# Substitutions in a helical minibinder against inositol monophosphatase

The starting design was a 63-residue minibinder that laid two helices across a largely helical face of an inositol monophosphatase from unclassified Gammaproteobacteria.

Target sequence, possibly one domain of the protein: MQPRLNIALKACRLASDLILKIYKSKDQDDLRSYSNIGALIYKHLIEIINESYPLGVDDFLGPTHINSESIDKKYNVTDLNIEDKFVWIINPLDSYENFYNKLPLFNTTITIFRNSVAEAALIYNPVEDTLITSIKGEGALFENRKIRNRSKSQEKMLYVIDDKKIQYNLENIILGKPRFIGSKSTELVYLAEGKLDLVIYPHVDIWDSAAGSMICKESGLMVTALNGKDEMFKNKSIISAKDWLHQKILHELN

Starting binder: MTPQEKKNQRDFDAAFDQLMPAFGRFVFANENRGYVSKEELAEAYRIFDMRLGQFRDAHKRMH

Co-folded model of the target and the binder:
């Protein structure tokens, strides 16, 4: 059991009421900047969490595209390597375009790091009220059920490749169809569940990938940077799939 | 819904209605730093921060 994960869930559910009021609102034209709602929700989440884990005890990291001077700078650290220090990596809302267009494919994500390792992760969809969690070494859960990643046929695969040149170069190798969901956390959840077979993000920030990459690892998938090494956040890249496919694609890319 | 639950819902809705304009004022000031004084930006932030606290308090009363 991870007590920080319990607080993360509480924070996500409380923040969802604010998110949903904005999502359902018809008249928020002055919030059309995609980053503005993220800044509001980020501050709200952290202030809820600080009731249990005050600033100075734990550290926090969020998306850099949220203007740090519109939110207290104290909520954004840069060092994930301090021994035994917990860092909460929070993406308050991972697809503003889906959000503003009423496509319910967006999530709040929280990843709890200690010693440069993800110890717990949460992906929460406020519209569906659905929860995916993971604790290191305990697998990944969808609403308290273990996520089961089943092998599929090597034909009819579904994949996300977030680079047109890479996708073009691999299209004769991958027997299947591309998808683009617009929410990286959603794509990584679908991968963990076996609904997608491959994800490649050649350029991805830690707040977009940390929770989903941990959930994919804990569901039994290979998750690496594009160089095949476990340095996804330093390298800012991810390739993830079942072991056999991950190895095959890495061979083709390198 | 009990009368107290209805009042808590109204207070929550009112706190949202006060929060969002305060946030909008802060965003405008922050995006227009060259035309807005540092004192006005700080005041807009202070009001926004206060309204977010009030929203959180109203939300707690709903459970």
């Amino acid at each position: 059991m991870q007590p920080r994960l319990n607080i993360a869930l509480k924070a996500c559910r409380l923040a969802s009421d604010l998110i949903l009021k904005i999502y359902k609102s018809k008249d928020q034209d002055d919030l059309r900047s995609y980053s503005n709602i993220g800044a509001l929700i980020y501050k709200h989440l952290i202030e809820i969490i600080n009731e249990s884990y005050p600033l100075g005890v734990d550290d926090f990291l969020g998306p850099t595209h949220i203007n740090s001077e519109s939110i207290d700078k104290k909520y954004n650290v840069t060092d994930l390597n301090i021994e035994d220090k917990f860092v909460w990596i929070i993406n308050p809302l991972d697809s503003y375009e889906n959000f503003y267009n009423k496509l319910p494919l967006f999530n709040t994500t929280i990843t709890i790091f200690r010693n440069s390792v993800a110890e717990a992760a949460l992906i929460y969809n406020p519209v569906e009220d659905t929860l995916i969690t993971s604790i290191k070494g305990e697998g990944a859960l969808f609403e308290n059920r273990k996520i089961r990643n089943r092998s599929k046929s090597q034909e009819k695969m579904l994949y996300v490749i977030d680079d047109k040149k890479i996708q073009y170069n691999l299209e004769n190798i991958i027997l299947g169809k591309p998808r683009f969901i617009g929410s990286k956390s959603t794509e990584l959840v679908y991968l963990a569940e076996g609904k997608l077979d491959l994800v490649i993000y050649p350029h991805v920030d830690i707040w977009d990938s940390a929770a989903g990459s941990m959930i994919c690892k804990e569901s039994g998938l290979m998750v690496t940077a594009l160089n095949g090494k476990d340095e996804m956040f330093k390298n800012k890249s991810i390739i993830s799939a079942k072991d056999w496919l991950h190895q095959k694609i890495l061979h083709e890319l390198n | 819904m009990t009368p107290q639950e209805k009042k808590n819902q109204r207070d929550f809705d009112a706190a949202f209605d006060q929060l969002m304009p305060a946030f909008g004022r802060f965003v405008f000031a922050n995006e227009n730093r060259g035309y807005v004084s540092k004192e006005e930006l700080a005041e807009a932030y202070r009001i926004f921060d206060m309204r977010l606290g009030q929203f959180r308090d109203a939300h707690k009363r709903m459970h």

All structures and binding outcomes here were computational predictions, and none was measured.

On the binder's first helix, Phe16 rested against target Leu18, Lys21 and Ile22, while Met20 and Phe23 reached target Leu31 and Leu40. The second helix set Phe48, Leu52 and Phe55 against a surface formed by target Leu18, Leu40, Lys43 and His44. Salt bridges bordered this patch, linking binder Asp13 and Asp49 to target lysines, and binder Arg33, Arg56 and Lys60 to target glutamates.

Each mutant was made from, and compared with, the best design up to that point, called the parent.

## P21K

Binder Pro21, in the first helix, had no stable contact with the target. With lysine there, the mutant ranked higher and became the parent. Lys21 made no lasting contact either, so the benefit probably arose within the binder: proline lacks the backbone NH needed for helical hydrogen bonding, and removing it may have steadied the helix.

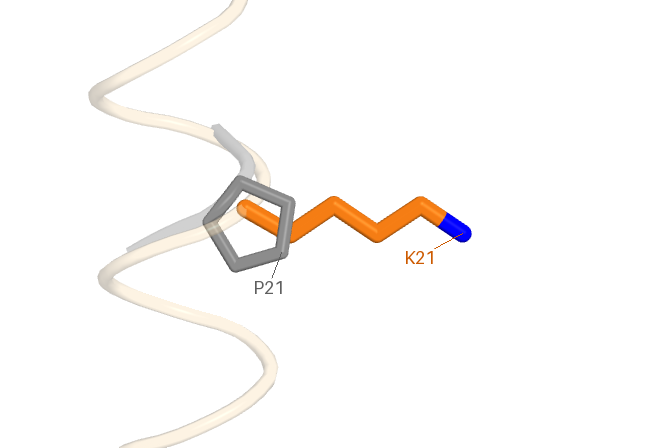
P21K, with the old side chain gray and the new one orange; target residues, blue in the close-ups, are too distant to appear here. In every panel, a dashed line is a polar contact in that particular model; the discussion ignores those that don't recur across predictions.

## G24A

Alanine replaced binder Gly24, another first-helix residue without a persistent target contact. The ranking hardly moved, and glycine stayed. Ala24 also found no partner, and alanine's greater preference for helices apparently added little here.

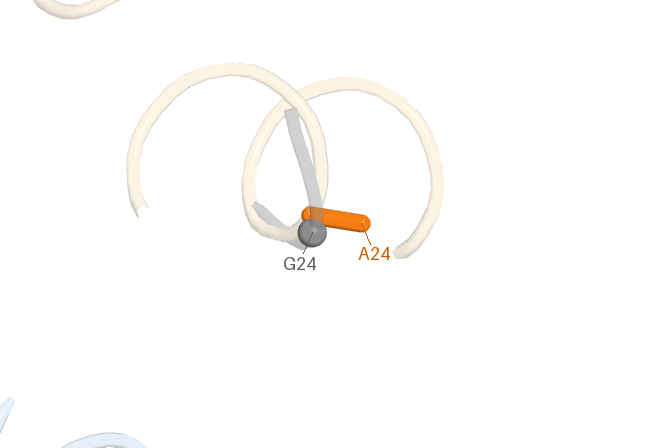
G24A, with no target residue near enough to draw.

## R33K, H59S and K60R

In this parent, the binder's loop residue Arg33 no longer held a steady contact. On the second helix, His59 lay against target Leu14 and Asp17 and hydrogen-bonded to the latter, while Lys60 paired with target Glu51. Substituting lysine, serine and arginine, respectively, was predicted to boost binding, and all three were carried forward.

Lys33 only grazed target Glu69. Ser59 kept the hydrogen bond to Asp17, and Arg60 kept the salt bridge while also leaning on Leu14. Binder Arg56 now reached Leu14 too, and binder Phe12 and His63 picked up Asp17, although some contacts disappeared, including binder Met20 with target Ile22. The small serine may have let its neighbors settle closer, but no substitution was tested alone.

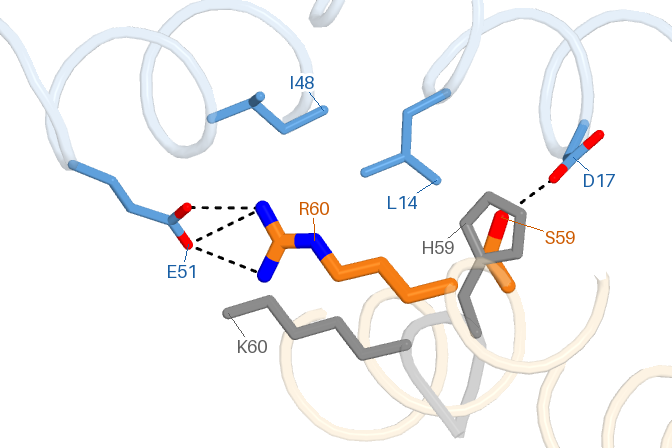
H59S and K60R beside target Leu14, Asp17, Ile48 and Glu51.

## D49Y, L52A and R56Y

These substitutions all fell on the second helix. Binder Asp49 had paired with target Lys43, and Leu52 had rested on target Lys43 and His44. Binder Arg56 had lain across target Leu14, His44 and Ile48, with a hydrogen bond to His44 and a salt bridge to Glu47. The mutant ranked far lower and was dropped.

Tyr49 and Ala52 made only glancing contacts. Tyr56 retained the packing and hydrogen-bonded to target Glu51, but could not replace arginine's charge. Losing salt bridges along with a central leucine was the likely cost, though the shares could not be separated.

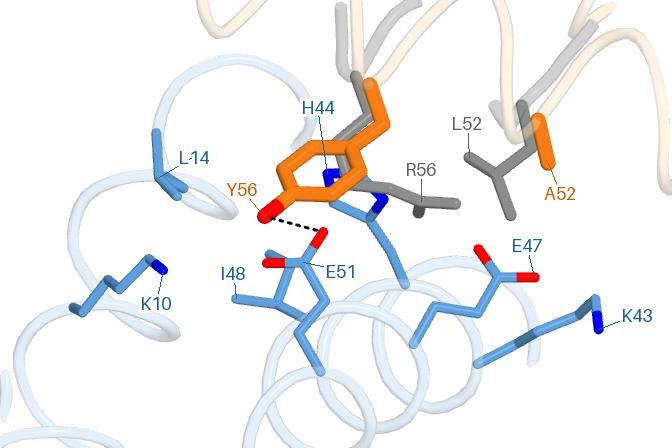
R56Y and L52A among target residues including Leu14, Lys43, His44, Glu47 and Glu51.

## V27T, E31L and F48H

On the first helix, binder Val27 sat against target Asn36, which binder Glu31 just brushed. Phe48, on the second, covered target Leu40 and Lys43. Together the substitutions were predicted to diminish binding, so the parent stood.

Thr27 scarcely reached Asn36, Leu31 had no stable partner, and His48 kept Lys43 but lost Leu40. Putting more polar side chains at two packing positions plausibly weakened the hydrophobic surface.

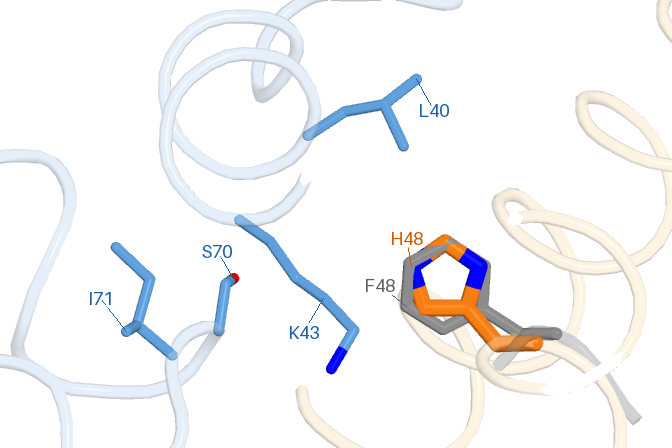
F48H with target Leu40, Lys43, Ser70 and Ile71.

## D49T

Binder Asp49 formed a salt bridge with target Lys43 but also sat near the like-charged Glu47. Threonine left predicted binding about where it was and was not kept. It touched Lys43 only lightly, so the loss of an attraction may have been offset by relief from a repulsion.

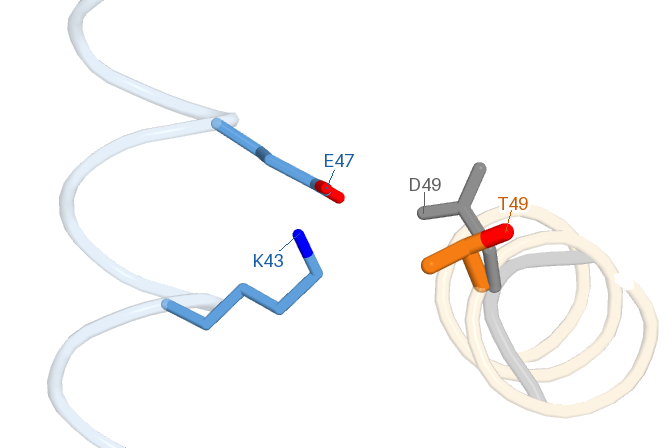
D49T near target Lys43 and Glu47.

## N30D

Near the end of the first helix, binder Asn30 skimmed target Glu69 and Ser70. The aspartate mutant ranked about level with the parent, which was retained. Asp30 hydrogen-bonded to Ser70, and binder Met20 and Phe26 gained contacts with target Ile22 and Ile71, respectively. These additions brought no evident benefit, perhaps partly because a hydrogen bond at the rim competes with water.

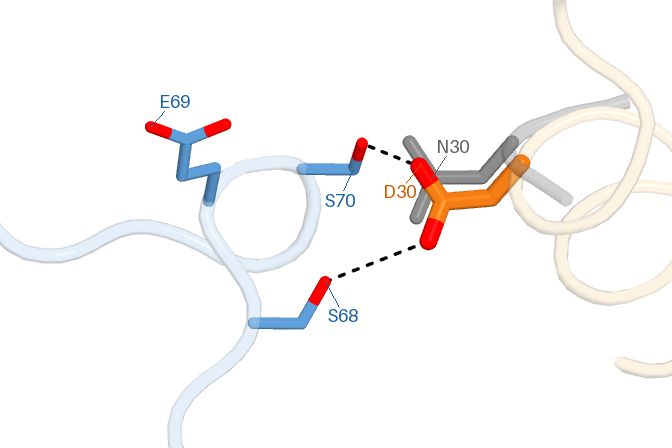
N30D alongside target Ser68, Glu69 and Ser70.

## F16E, G24Q and L52N

Binder Phe16 had nestled against target Leu18, Lys21 and Ile22, and Leu52 against target Lys43 and His44, while Gly24 had no regular partner. A large fall in ranking ruled this mutant out.

It could not be placed on the target reliably, so its contacts were unknown. A charge and a polar amide in place of two central hydrophobic side chains seemed the likeliest cause, although an effect of Gln24 could not be excluded.

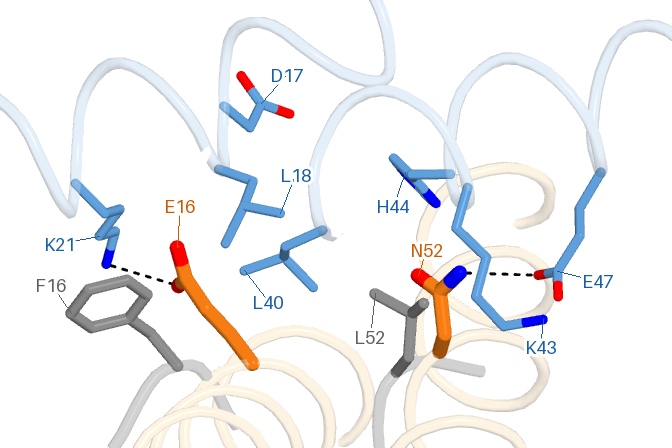
L52N and F16E, shown with target residues including Leu18, Lys21, Lys43 and His44.

## F16M, L19Y and Y45E

Here methionine replaced binder Phe16 at its patch around target Leu18. Tyrosine replaced binder Leu19, which had lightly touched Leu18, and glutamate replaced Tyr45, which had hydrogen-bonded to target Lys43. The combination was predicted to diminish binding sharply and was discarded.

Again, no trustworthy bound arrangement emerged. Losing the ring at position 16, crowding at 19 or losing tyrosine's reach at 45 could each have contributed.

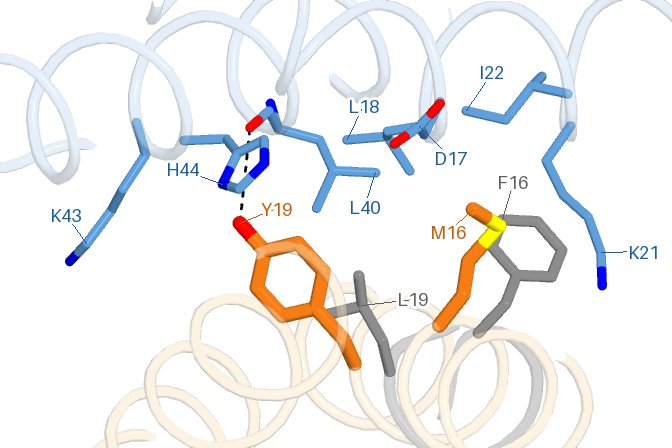
F16M and L19Y with target residues including Leu18, Lys21, Ile22 and Leu40.

## F23L

Leucine took the place of binder Phe23, a first-helix residue lying on target Asn36 and Leu40. The ranking was essentially unchanged, and phenylalanine remained.

Leu23 made only slight contact with Leu40, and binder Met20 lost that residue, but binder Leu19 and Leu52 gained it. Neighboring side chains thus seemed able to compensate for the missing ring.

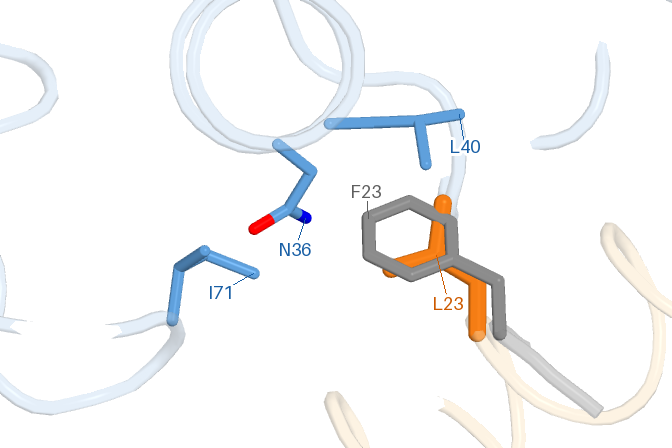
F23L facing target Asn36, Leu40 and Ile71.

## V27I

Binder Val27, which contacted target Asn36, was enlarged by one carbon to isoleucine. This made no appreciable difference to predicted binding and was not adopted. Ile27 reached target Leu31 as well as Asn36, while binder Arg56 lost target Leu14. The added packing may have been too minor to matter, or cancelled by that loss.

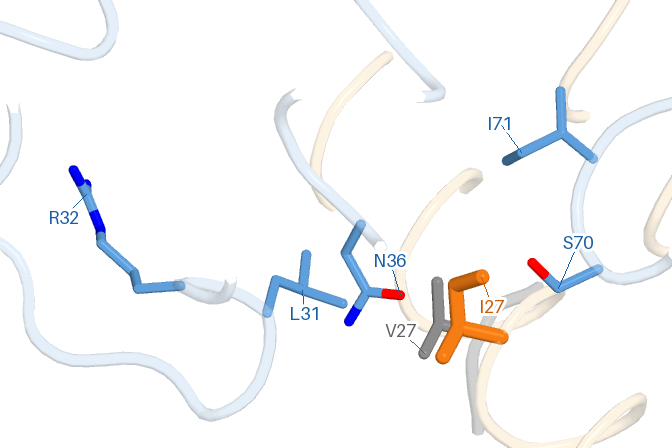
V27I with target Leu31, Arg32, Asn36, Ser70 and Ile71.

## K21A

The lysine introduced at binder position 21, still without a stable target contact, was changed to alanine. Mutant and parent ranked about equally, so lysine stayed.

Ala21 likewise did not engage the target, and binder Arg56 lost its contact with target Leu14. The tie suggested that the earlier gain had come from removing proline rather than from adding a positive charge.

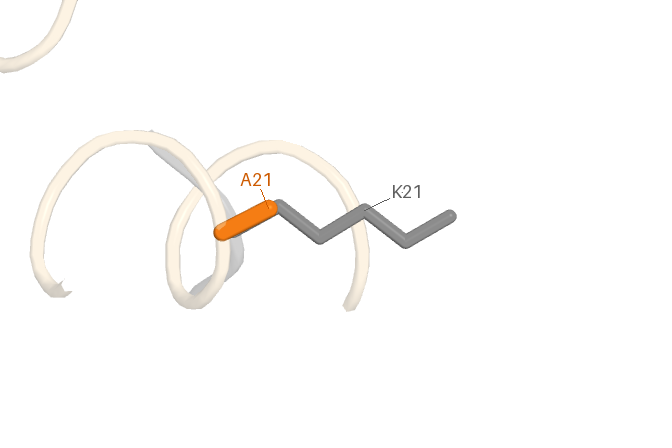
K21A, with no target residue within drawing distance.

## F16L

This substitution changed only binder Phe16, whose ring spanned target Leu18, Lys21 and Ile22. The leucine mutant ranked far lower and was set aside.

Leu16 held on to Lys21 but lost both Leu18 and Ile22. Elsewhere, binder Phe55 and His63 gained packing, and Arg60 came near the like-charged target Lys10. Hydrophobicity alone was apparently insufficient at position 16, where the site seemed to need phenylalanine's reach and broad face. That reading also fitted the poor rankings of the mutants carrying glutamate or methionine there.

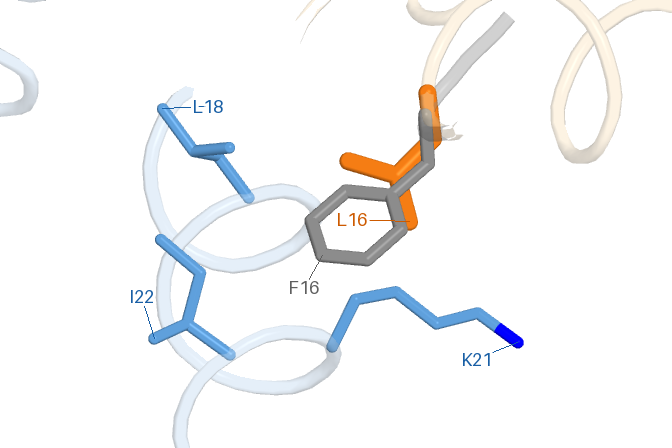
F16L against target Leu18, Lys21 and Ile22.

## F12I, F26I and F48V

Three binder phenylalanines gave way to smaller, beta-branched residues. Phe12 had contacted target Asp17 and Lys21, Phe26 target Ser70, and Phe48 target Leu40 and Lys43. The mutant ranked lower, leaving the parent in place.

Ile12 preserved its contacts, but Ile26 and Val48 no longer engaged the target. Binder Met20 also lost Leu40, and binder Tyr45 lost its hydrogen bond to Lys43. The shorter side chains probably could not span the gap. As with F48H, a change at position 48 accompanied a decline without being isolated as its cause.

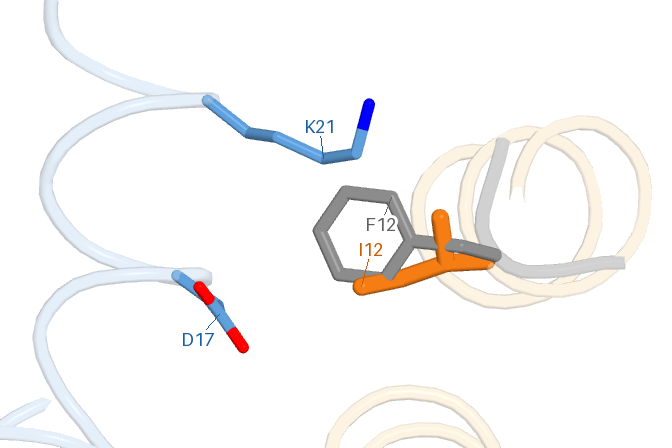
F12I next to target Asp17 and Lys21.

## N30H

Histidine replaced binder Asn30, which lay at the fringe of target Glu69 and Ser70. Predicted binding held roughly steady, and the parent was kept. His30 settled against Glu69, and binder Met20 regained target Ile22. Together with N30D, this suggested that closer contact at this edge was worth little.

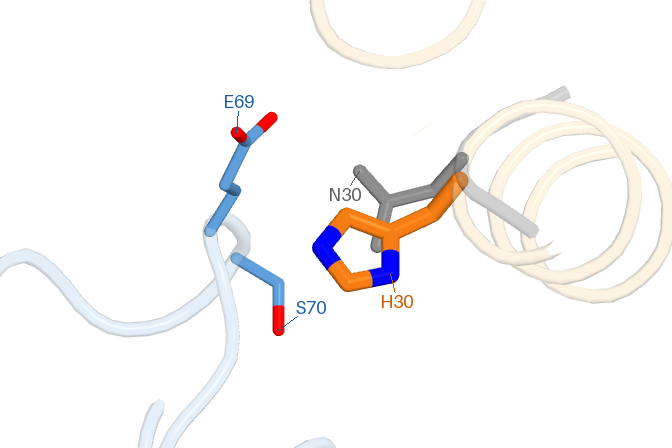
N30H beside target Glu69 and Ser70.

## The resulting design

The best design carried P21K, R33K, H59S and K60R. It ranked far higher than the starting design, and its interface was predicted with confidence.

Final binder: MTPQEKKNQRDFDAAFDQLMKAFGRFVFANENKGYVSKEELAEAYRIFDMRLGQFRDASRRMH

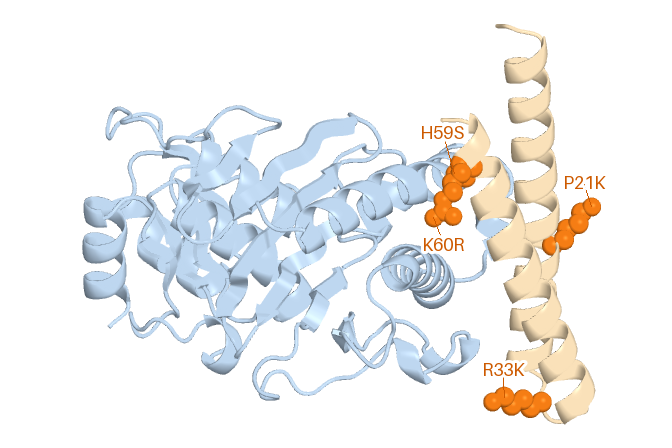
The whole final complex, with the target pale blue, the binder pale orange and the side chains that differ from the start as orange spheres.

## What the predictions favored against this target

The clearest preference was for phenylalanine at binder position 16, covering target Leu18, Lys21 and Ile22, where even leucine was a poor substitute. The predictions also appeared to favor large hydrophobic side chains at 48 and 52, over target Leu40, Lys43 and His44, though that evidence came only from combined substitutions.

Beside this core, the favored design met target Glu47 and Glu51 with Arg56 and Arg60, whose long side chains also lay on target Leu14, and offered target Asp17 hydrogen bonds from Ser59 and His63. Binder positions 23, 24, 27, 30 and 49 tolerated the single substitutions tried, without gaining from them.

Overall, the predictions favored an unbroken first helix, a bulky hydrophobic center and arginines at the acidic edge. They argued against proline at 21, against losing the ring at 16 and, less certainly, against smaller or polar residues at 48 and 52 or removing the charge at 56.